Engineer: An aspartate sits in a loop between two strand tryptophans on our target, a DUF4376 domain-containing protein from an unclassified Methylobacterium. The binder is an antibody Fv, numbered sequentially along each chain.

The target sequence is: MAYAYEAHLAAEAGGTTWDGWAVAVNERALTRTLSEVTATLLDARKDSDPWTFADGVDRPLTNDRLKVLSLQIRRHIGVCLAVYNQVAAGIGAGAITTAEVDGAFADVDAIVLKAAS

The starting design is: VH: DVQLQESGPSLVKPSQTLSLTCSVTGDSIARNLSSWIRKFPGNRLEYMGYVGSDGYIYYNPSLKSRISITRDTSKNQYYLDLNSVTTEDTATYYCANNQLGYWGQGTLVTVSA VL: DIVLTQSPATLSVTPGNSVSLSCRASQSIRNYVHWYQQKSHESPRLLIKYASTLESGIPSRFRGRGRGTRFRLSINSVETEDFGMYFCQQELDDNPTFGGGTKLEIK

Predicted starting complex, target first:
């Protein structure tokens, strides 16, 4: 139980990938994402406006692509939770090793990217 | 240990379509930005276009409706089609990804009658 | 389109001397410029990203600087392996372009 919960938190905090760049998934990143999408809906954000990636580098991100990125971030969080719930049920039944927990969370990116295509 | 490799014909006749494949190993194209660049005789580089990890497509305006970039994430391949070629399209064609940090070896495509 | 003008077109240098290559943009591109080296019969190699950040594995004799419309690539104490073509490339928005290149050759 404790191992699976920590693996869940690590997978979520590990973030997602966009154009080969790491994207942070934390409360600050989620708050900023909501603010920037809201600004897009209010016609206050320009296509040349930057987005700060996990490496601290600001890169241009068009308004339409920002909307897609925000959905990918949301999907990353949801997939991490779904994997955790599945693993936790397996631990409760005594059927899952720590290696199997690690393997389950290794699939998160593939699941997130498949749904986006 | 990301590797890219271009494949396709080395000779194309004028007015035909140039079609190239980039095969990628070591990472998923669904995670990366995938680009086509060409080098003309005389050492000029042209950024032809790209497909982003989300499927967003950019085409160089000079190539407008002649260019098509597509991908197949299940094969980890992406493709270039350049229609209605002329001798001015003779160049070495490169695939590249991830801020152009990884490049293929390049393939020379000659357009001649 | 954002035009990048590289100068000089050709630069002749004796190994051991230092050089500076210029890239000028037709409008401000902030620090969204990258530098590439291409030797004969090789694929381009990324040297510098975002005007001044050295790519992993690139010798420290390479240095980038600049902001806005004017950028420079410096090579301190040029080595024989450094001869070849150098290109700047911008990515201010979703419309990347290359400069015309500078050929670095032995004097």
């Amino acid at each position: 139980m404790a191992y699976a919960y920590e693996a869940h938190l690590a997978a979520e905090a590990g973030g997602t990938t966009w154009d080969g760049w790491a994207v942070a998934v934390n409360e600050r990143a989620l708050t900023r994402t909501l603010s920037e999408v809201t600004a897009t809906l209010l016609d206050a954000r320009k296509d040349s406006d930057p987005w700060t990636f996990a490496d601290g580098v600001d890169r241009p991100l068009t308004n339409d692509r920002l909307k897609v990125l925000s959905l990918q971030i949301r999907r990353h969080i949801g997939v991490c939770l779904a994997v955790y719930n599945q693993v936790a049920a397996g631990i409760g039944a005594g059927a899952i090793t720590t290696a199997e927990v690690d393997g389950a969370f290794a699939d998160v990116d593939a699941i997130v990217l498949k749904a986006a295509s | 240990d990301v590797q890219l490799q271009e494949s396709g014909p080395s000779l194309v006749k004028p007015s035909q379509t140039l079609s190239l494949t980039c095969s990628v190993t070591g990472d998923s194209i669904a995670r990366n930005l995938s680009s086509w660049i060409r080098k003309f005789p005389g050492n000029r580089l042209e950024y032809m276009g790209y497909v982003g990890s989300d499927g967003y497509i950019y085409y160089n305006p000079s190539l407008k409706s002649r260019i098509s970039i597509t991908r197949d994430t299940s094969k980890n391949q992406y493709y270039l089609d350049l229609n209605s070629v002329t001798t001015e399209d003779t160049a070495t064609y490169y695939c590249a990804n991830n801020q152009l940090g990884y490049w293929g070896q390049g393939t020379l495509v000659t357009v001649s009658a | 389109d954002i035009v990048l003008t590289q100068s000089p077109a050709t630069l002749s240098v004796t190994p051991g001397n230092s050089v500076s290559l210029s890239c000028r943009a037709s409008q401000s591109i902030r620090n969204y410029v990258h530098w590439y080296q291409q030797k004969s019969h090789e694929s381009p190699r990324l040297l510098i990203k975002y005007a001044s950040t050295l790519e992993s594995g690139i010798p420290s004799r390479f240095r980038g600087r600049g902001r806005g419309t004017r950028f420079r690539l410096s090579i301190n104490s040029v080595e024989t392996e450094d001869f070849g073509m150098y290109f700047c490339q911008q990515e201010l928005d979703d419309n990347p372009t290359f400069g015309g290149g500078t050929k670095l050759e032995i004097k």

Analyst: That aspartate is D19. Every structure and outcome here is computed, and none is measured. At the start, VH S53 hydrogen-bonds to target D19, while VH R31 and VH D54 form salt bridges with target D109 and R65. VL tyrosines cover the target strand from V57 to R59.

Engineer: The first candidate has VH N32I and VL D93P. The asparagine grazes target D19 and G20, and the aspartate grazes target P60. Would it lose grip?

Analyst: No, its predicted grip tightens, and both substitutions carry forward. VH I32 rests against target G20, and VL P93 brushes target D47, P60 and T62, though VL Y32 loses target D58. A nonpolar side chain may suit the exposed glycine backbone, but either substitution could be responsible.

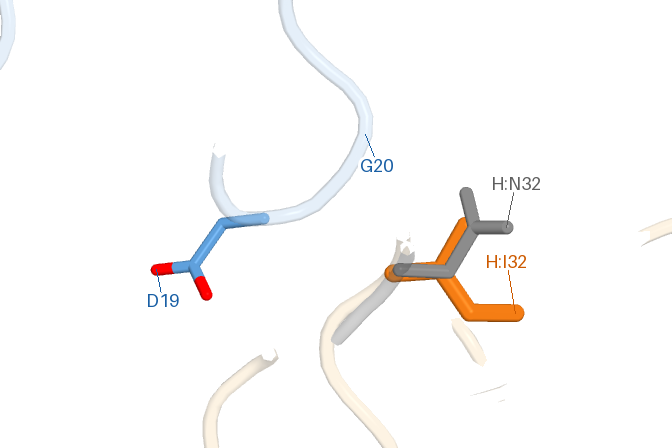
VH N32I beside target D19 and G20, with the old side chain gray, the new one orange and target residues blue. The close-ups each come from a single predicted structure, whose polar contacts are dashed; the text counts only contacts that most of the models share.

Engineer: Take VH R31D, D54E and Y56G with VL P93L. VH R31 touches target T17, G20, D109 and L113; VH D54 touches W18, R65 and V68; VH Y56 lies against R65; the proline makes only light contact. Does the target get a stronger partner?

Analyst: No, a far weaker one is predicted. VH E54 keeps its salt bridge and VL L93 meets target D47 and S48, but VH D31 retains only the backbone bond to G20, and VH G56 loses contact. Losing the arginine's reach and charge probably contributes.

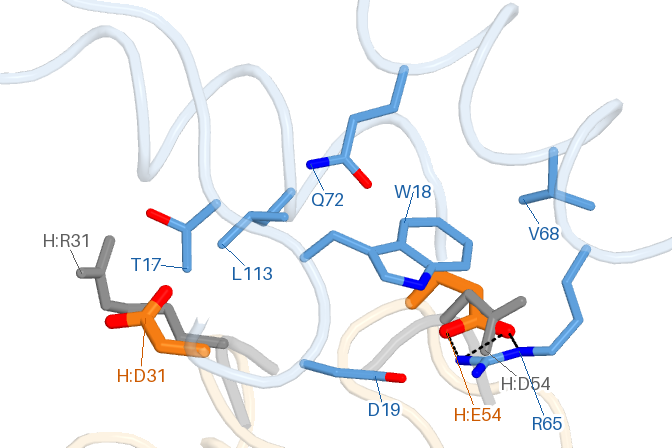
VH D54E and R31D with target T17, W18, R65 and L113.

Engineer: Should I expect a boost from VH I29V and Y50W with VL D94E and P96K? Of the old residues, only VL D94 has a steady contact, with target T62.

Analyst: Yes, a boost is likely, and all four join the best design so far. VH W50 lies against target R65, VL E94 keeps T62, and the other two make no steady contact. A broad indole ring suits an arginine, though its share of the gain is unknown.

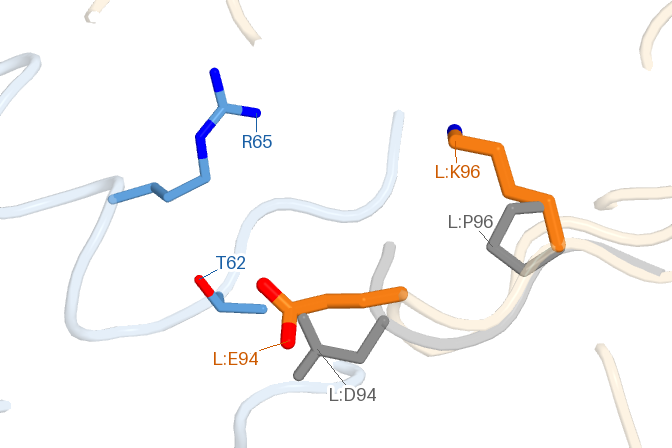
VL D94E and P96K with target T62 and R65.

Engineer: How would the binder fare with VH I32N and W50Y plus VL P93S and E94D? Here the isoleucine skims target D19 and G20, the tryptophan meets R65, the glutamate meets T62, and the proline has no steady partner.

Analyst: Likely far worse than the best design so far. VH Y50 still meets R65, but VL D94 hardly reaches T62. Salt bridges from VH R31 to target D109 and VL R30 to target D49 disappear, which may outweigh new contacts by VH N98.

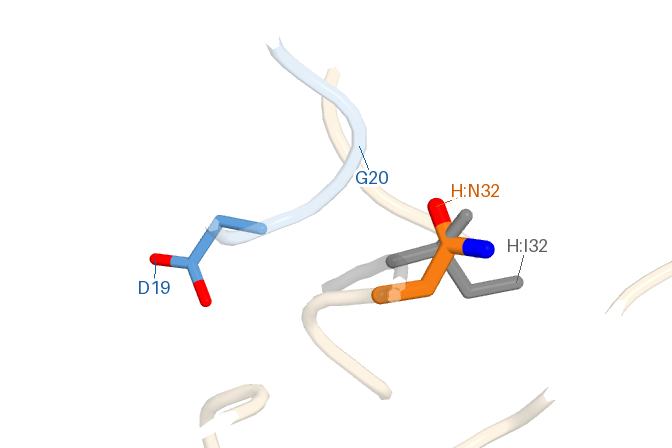
VH I32N beside target D19 and G20.

Engineer: VH Y56 leans on target R65, and VL R30 pairs with target D49 and touches P50. Is binding better after VH Y56F and VL R30I?

Analyst: Not better; it is predicted to be about unchanged, so neither is kept. VH F56 still covers R65, VL I30 loses contact, and VL L92 gains target P60. The hydroxyl and that salt bridge both look dispensable.

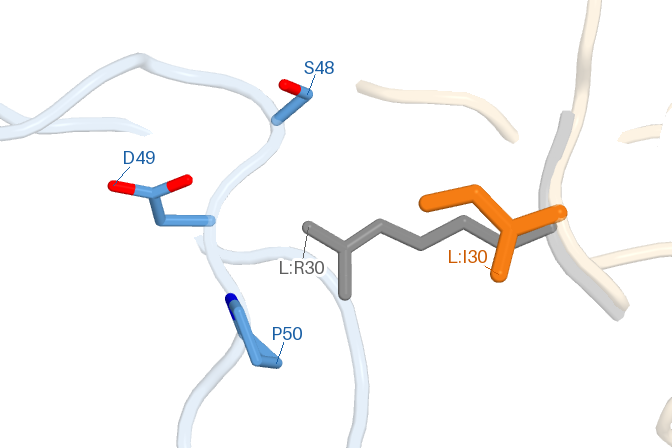
VL R30I with target S48, D49 and P50.

Engineer: VH D54 pairs with target R65, and VL Y50 covers target V57 and hydrogen-bonds to R59. Would VH D54F with VL Y50E lose grip?

Analyst: Yes, the modelled grip loosens greatly. VH F54 touches target V68, Q72 and A116 without the salt bridge, and VL E50 keeps only V57. Greasy contact may be a poor trade for charge pairing.

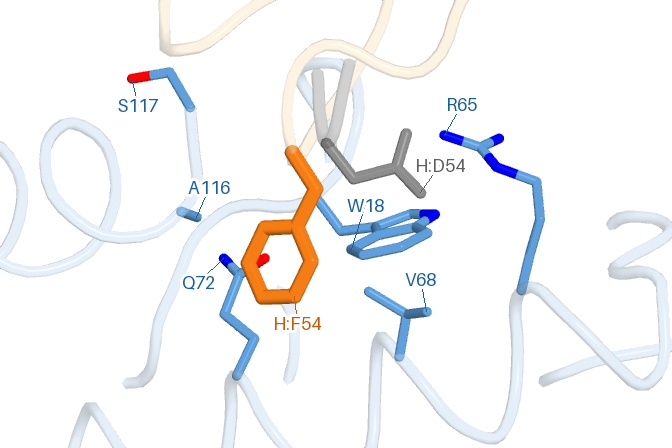
VH D54F with target W18, R65, V68, Q72 and A116.

Engineer: Does VH I32V with VL Y50I make a stronger partner? The old residues skim target D19 and G20, and cover V57 and R59, respectively.

Analyst: No, an equivalent one is predicted, and neither is adopted. VH V32 makes the same light contacts, and VL I50 holds V57 alone. The bond to R59 seems optional, at least with a nonpolar replacement.

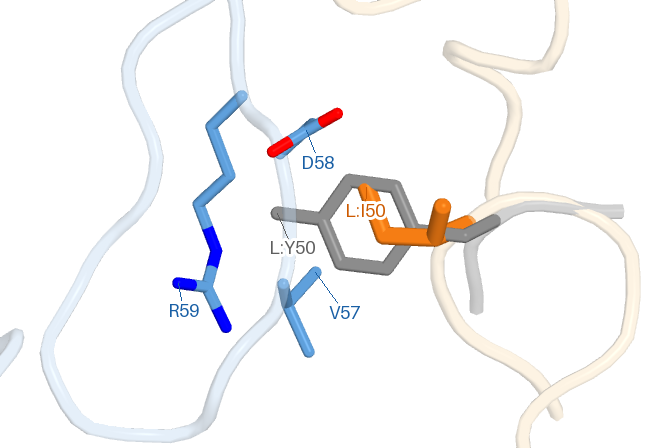
VL Y50I with target V57, D58 and R59.

Engineer: Should I expect a boost from VH G52A, D54L and Q99T with VL E94D? The glycine grazes target D19 and R65, the aspartate pairs with R65, the glutamine meets W21, and the glutamate meets T62.

Analyst: No, expect a steep decline. VH A52 and T99 keep similar contacts, but VL D94 only brushes T62 and R65. VH L54 lies among target W18, V68, Q72 and A116 and cannot pair with R65, a plausible cost.

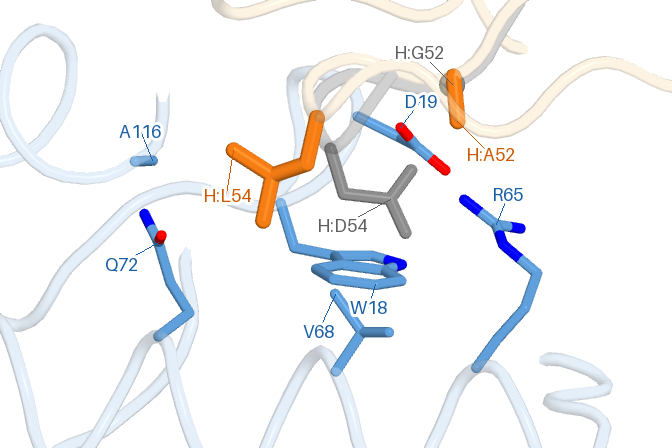
VH D54L and G52A with target W18, D19, R65 and V68.

Engineer: How would VH L33E and D54E with VL Y32N and Y50N fare? The leucine touches target D19, the aspartate R65, VL Y32 both R59 and P60, and VL Y50 both V57 and R59.

Analyst: Likely far worse, and no reliable binding position emerges. Placing an acid beside D19 while removing both rings could explain it, but there are no contacts to check.

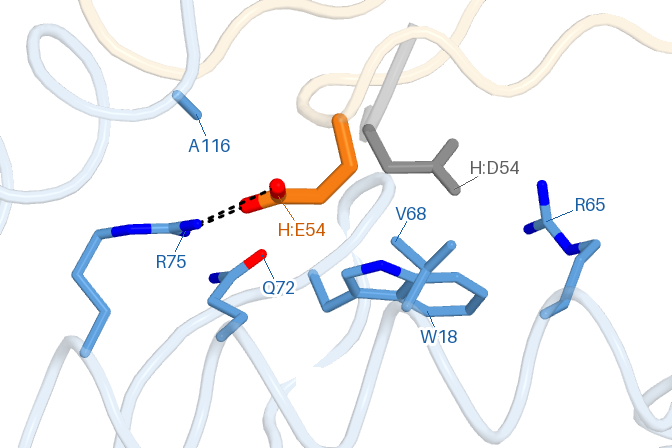
VH D54E with target W18, R65 and V68.

Engineer: VH S53 hydrogen-bonds to target D19, and VH D54 pairs with target R65. Is binding better after VH S53R and D54L?

Analyst: It is predicted to be much worse, with no trustworthy placement. Arginine complements D19 in charge, but may not fit where serine does, and the acid facing R65 is gone too.

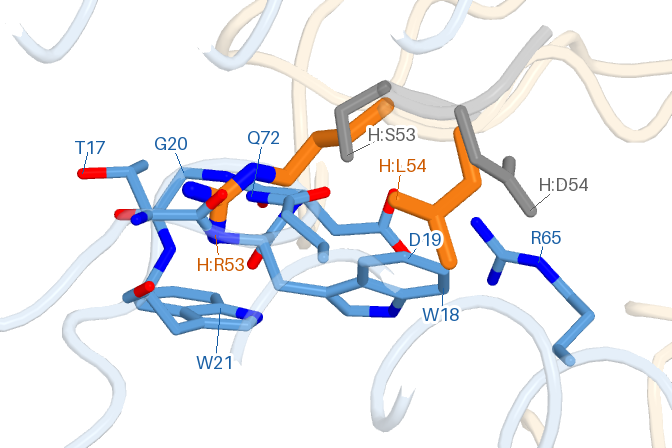
VH S53R and D54L laid onto the earlier design's pose, with target W18, D19 and R65.

Engineer: Would VH R31D and D54E with VL Y50N and E91W lose grip? The old residues engage target D109, R65, R59 and P60, in that order.

Analyst: Yes, its predicted grip loosens sharply, and the binder shifts. VH E54 still pairs with R65, but VH D31 loses contact, VL N50 grazes target G14 and G15, and VL W91 grazes A22. Both chains seem to lose their footing.

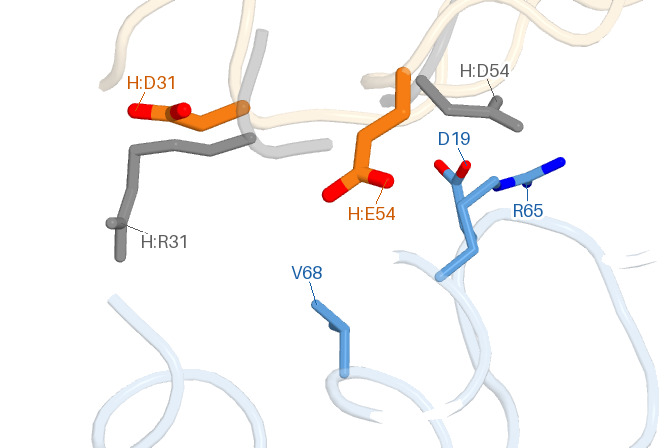
VH D54E and R31D, with the old binder laid onto the new pose, near target D19, R65 and V68.

Engineer: Do VH I32H, D54Q and N98G with VL Y32F make a stronger partner? The isoleucine and asparagine skim the target's D19 loop, the aspartate pairs with R65, and the tyrosine covers R59 and P60.

Analyst: No, a weaker one is predicted. VH H32 and VL F32 preserve their contacts, while VH G98 grazes only D19. VH Q54 keeps target W18 and V68 but has no charge for R65, which may explain the drop.

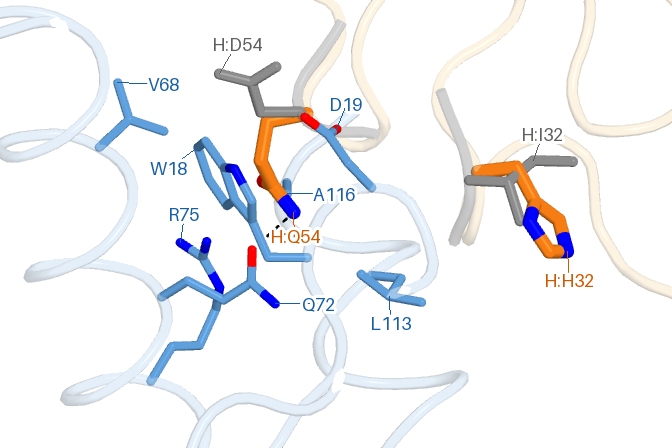
VH D54Q and I32H with target W18, D19 and V68.

Engineer: Should I expect a boost from VH L33R and W50E with VL Y32V and E91I? The leucine touches target D19, the tryptophan R65, the tyrosine R59 and P60, and the glutamate P60.

Analyst: No, expect a large decline. VH R33 gains a salt bridge with D19 but sits near the like-charged R65. VH E50 and VL I91 lose contact, and VL V32 keeps only P60. The new pairing apparently cannot offset those costs.

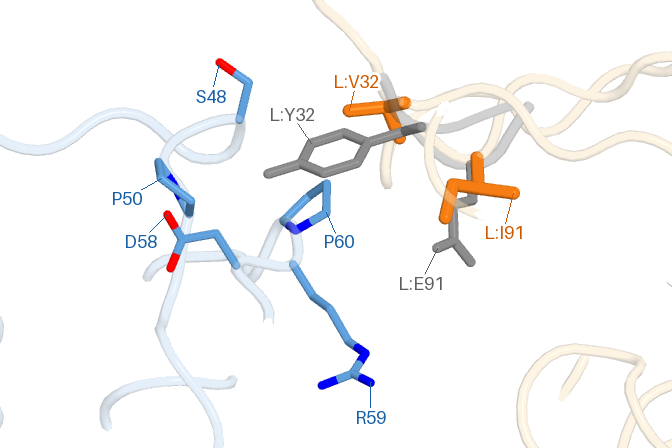
VL Y32V and E91I with target D58, R59 and P60.

Engineer: How would VH I32S with VL Y32L, Y50K and L92E fare? The isoleucine skims target D19 and G20, the tyrosines cover V57, R59 and P60, and the leucine meets S48.

Analyst: Likely far worse, with the binder displaced. VH S32 grazes D19, VL L32 and E92 end up by V57, and VL K50 has no steady contact. VH R31 also loses target T17, G20 and D109, suggesting that the VL surface helps position VH.

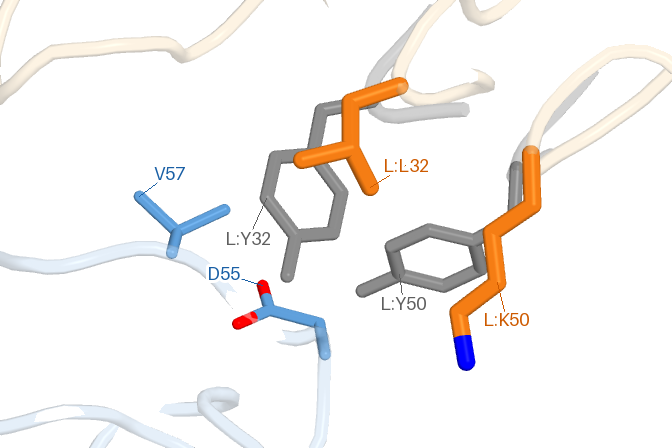
VL Y32L and Y50K, with the old binder laid onto the new pose, near target D55 and V57.

Engineer: VL Y50 covers target V57 and R59, and VL E91 touches P60. Is binding better after VL Y50R and E91W?

Analyst: It is far worse in the prediction, and the binder docks differently. VL R50 engages target G15 and D109, and VL W91 engages G20. Repulsion from R59 or the tryptophan's bulk may disfavor the original arrangement.

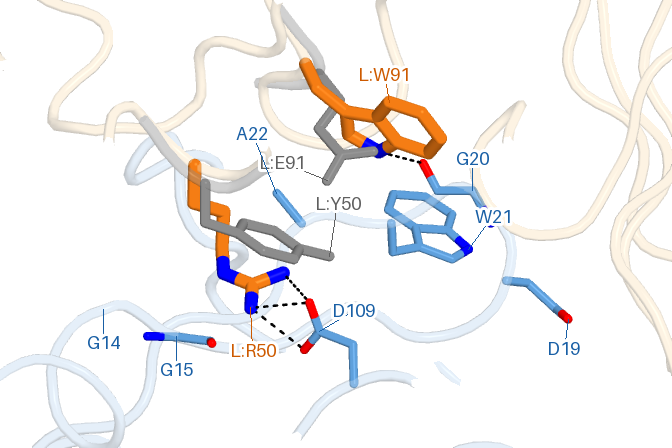
VL Y50R and E91W, with the old binder laid onto the new pose, near target G15, G20 and D109.

Engineer: Would VH I32H, W50Y, D54Q and N98G lose grip? The isoleucine and asparagine skim the target's D19 loop, while the tryptophan and aspartate engage R65.

Analyst: Yes, the computed grip loosens greatly. VH Y50 hydrogen-bonds to R65 and VH Q54 to target Q72, but the R65 salt bridge is gone. VH H32 still skims the loop, and VH G98 loses contact. The related candidate with VH W50 falls less, hinting that tryptophan helps, though it also carries VL Y32F.

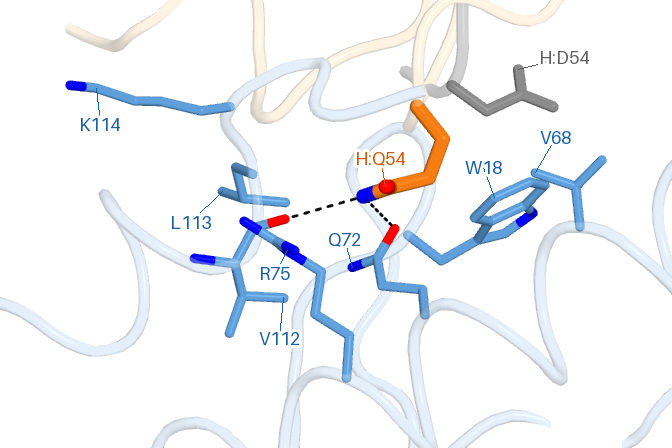
VH D54Q with target W18, V68 and Q72.

Engineer: VH G52 grazes target D19 and R65, and VH S53 hydrogen-bonds to D19. Do VH G52D and S53W make a stronger partner?

Analyst: No, a far weaker one is predicted, without a dependable placement. An acid and a bulky ring beside D19 could bring repulsion and crowding.

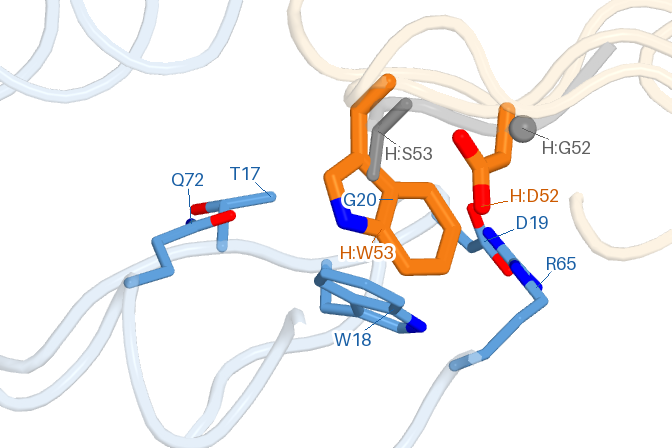
VH S53W and G52D laid onto the earlier design's pose, with target W18, D19 and R65.

Engineer: Which design is best overall?

Analyst: The one carrying VH I29V, N32I and Y50W with VL D93P, D94E and P96K. It is predicted to bind far better than the start, with a confidently modelled interface.

Its sequence is: VH: DVQLQESGPSLVKPSQTLSLTCSVTGDSVARILSSWIRKFPGNRLEYMGWVGSDGYIYYNPSLKSRISITRDTSKNQYYLDLNSVTTEDTATYYCANNQLGYWGQGTLVTVSA VL: DIVLTQSPATLSVTPGNSVSLSCRASQSIRNYVHWYQQKSHESPRLLIKYASTLESGIPSRFRGRGRGTRFRLSINSVETEDFGMYFCQQELPENKTFGGGTKLEIK

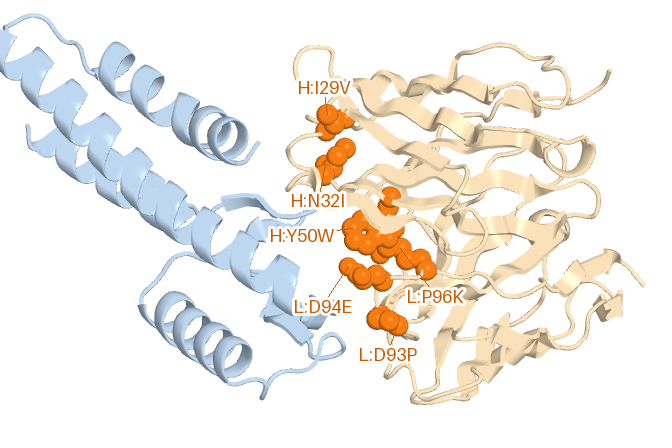
The whole final complex, with the target pale blue, the binder pale orange and side chains that differ from the start as orange spheres.

Engineer: What does this target want from a binder?

Analyst: Substitutions always come in groups here, so each preference is an inference. Around target D19 and G20, the predictions favor a small hydrogen-bonding serine at VH 53, glycine at VH 52, and nonpolar residues at VH 32 and 33. They favor arginine at VH 31 to reach target D109. For target R65, they favor tryptophan at VH 50, a ring at VH 56 and aspartate at VH 54, where every replacement, even glutamate, belongs to a poorer candidate.

Along target V57 to T62, they favor a ring at VL 32, tyrosine or isoleucine at VL 50, and glutamates at VL 91 and 94. The VL R30 salt bridge appears optional. They disfavor bulk or added acid beside D19, charge at VL 50, and giving up VH R31 or D54.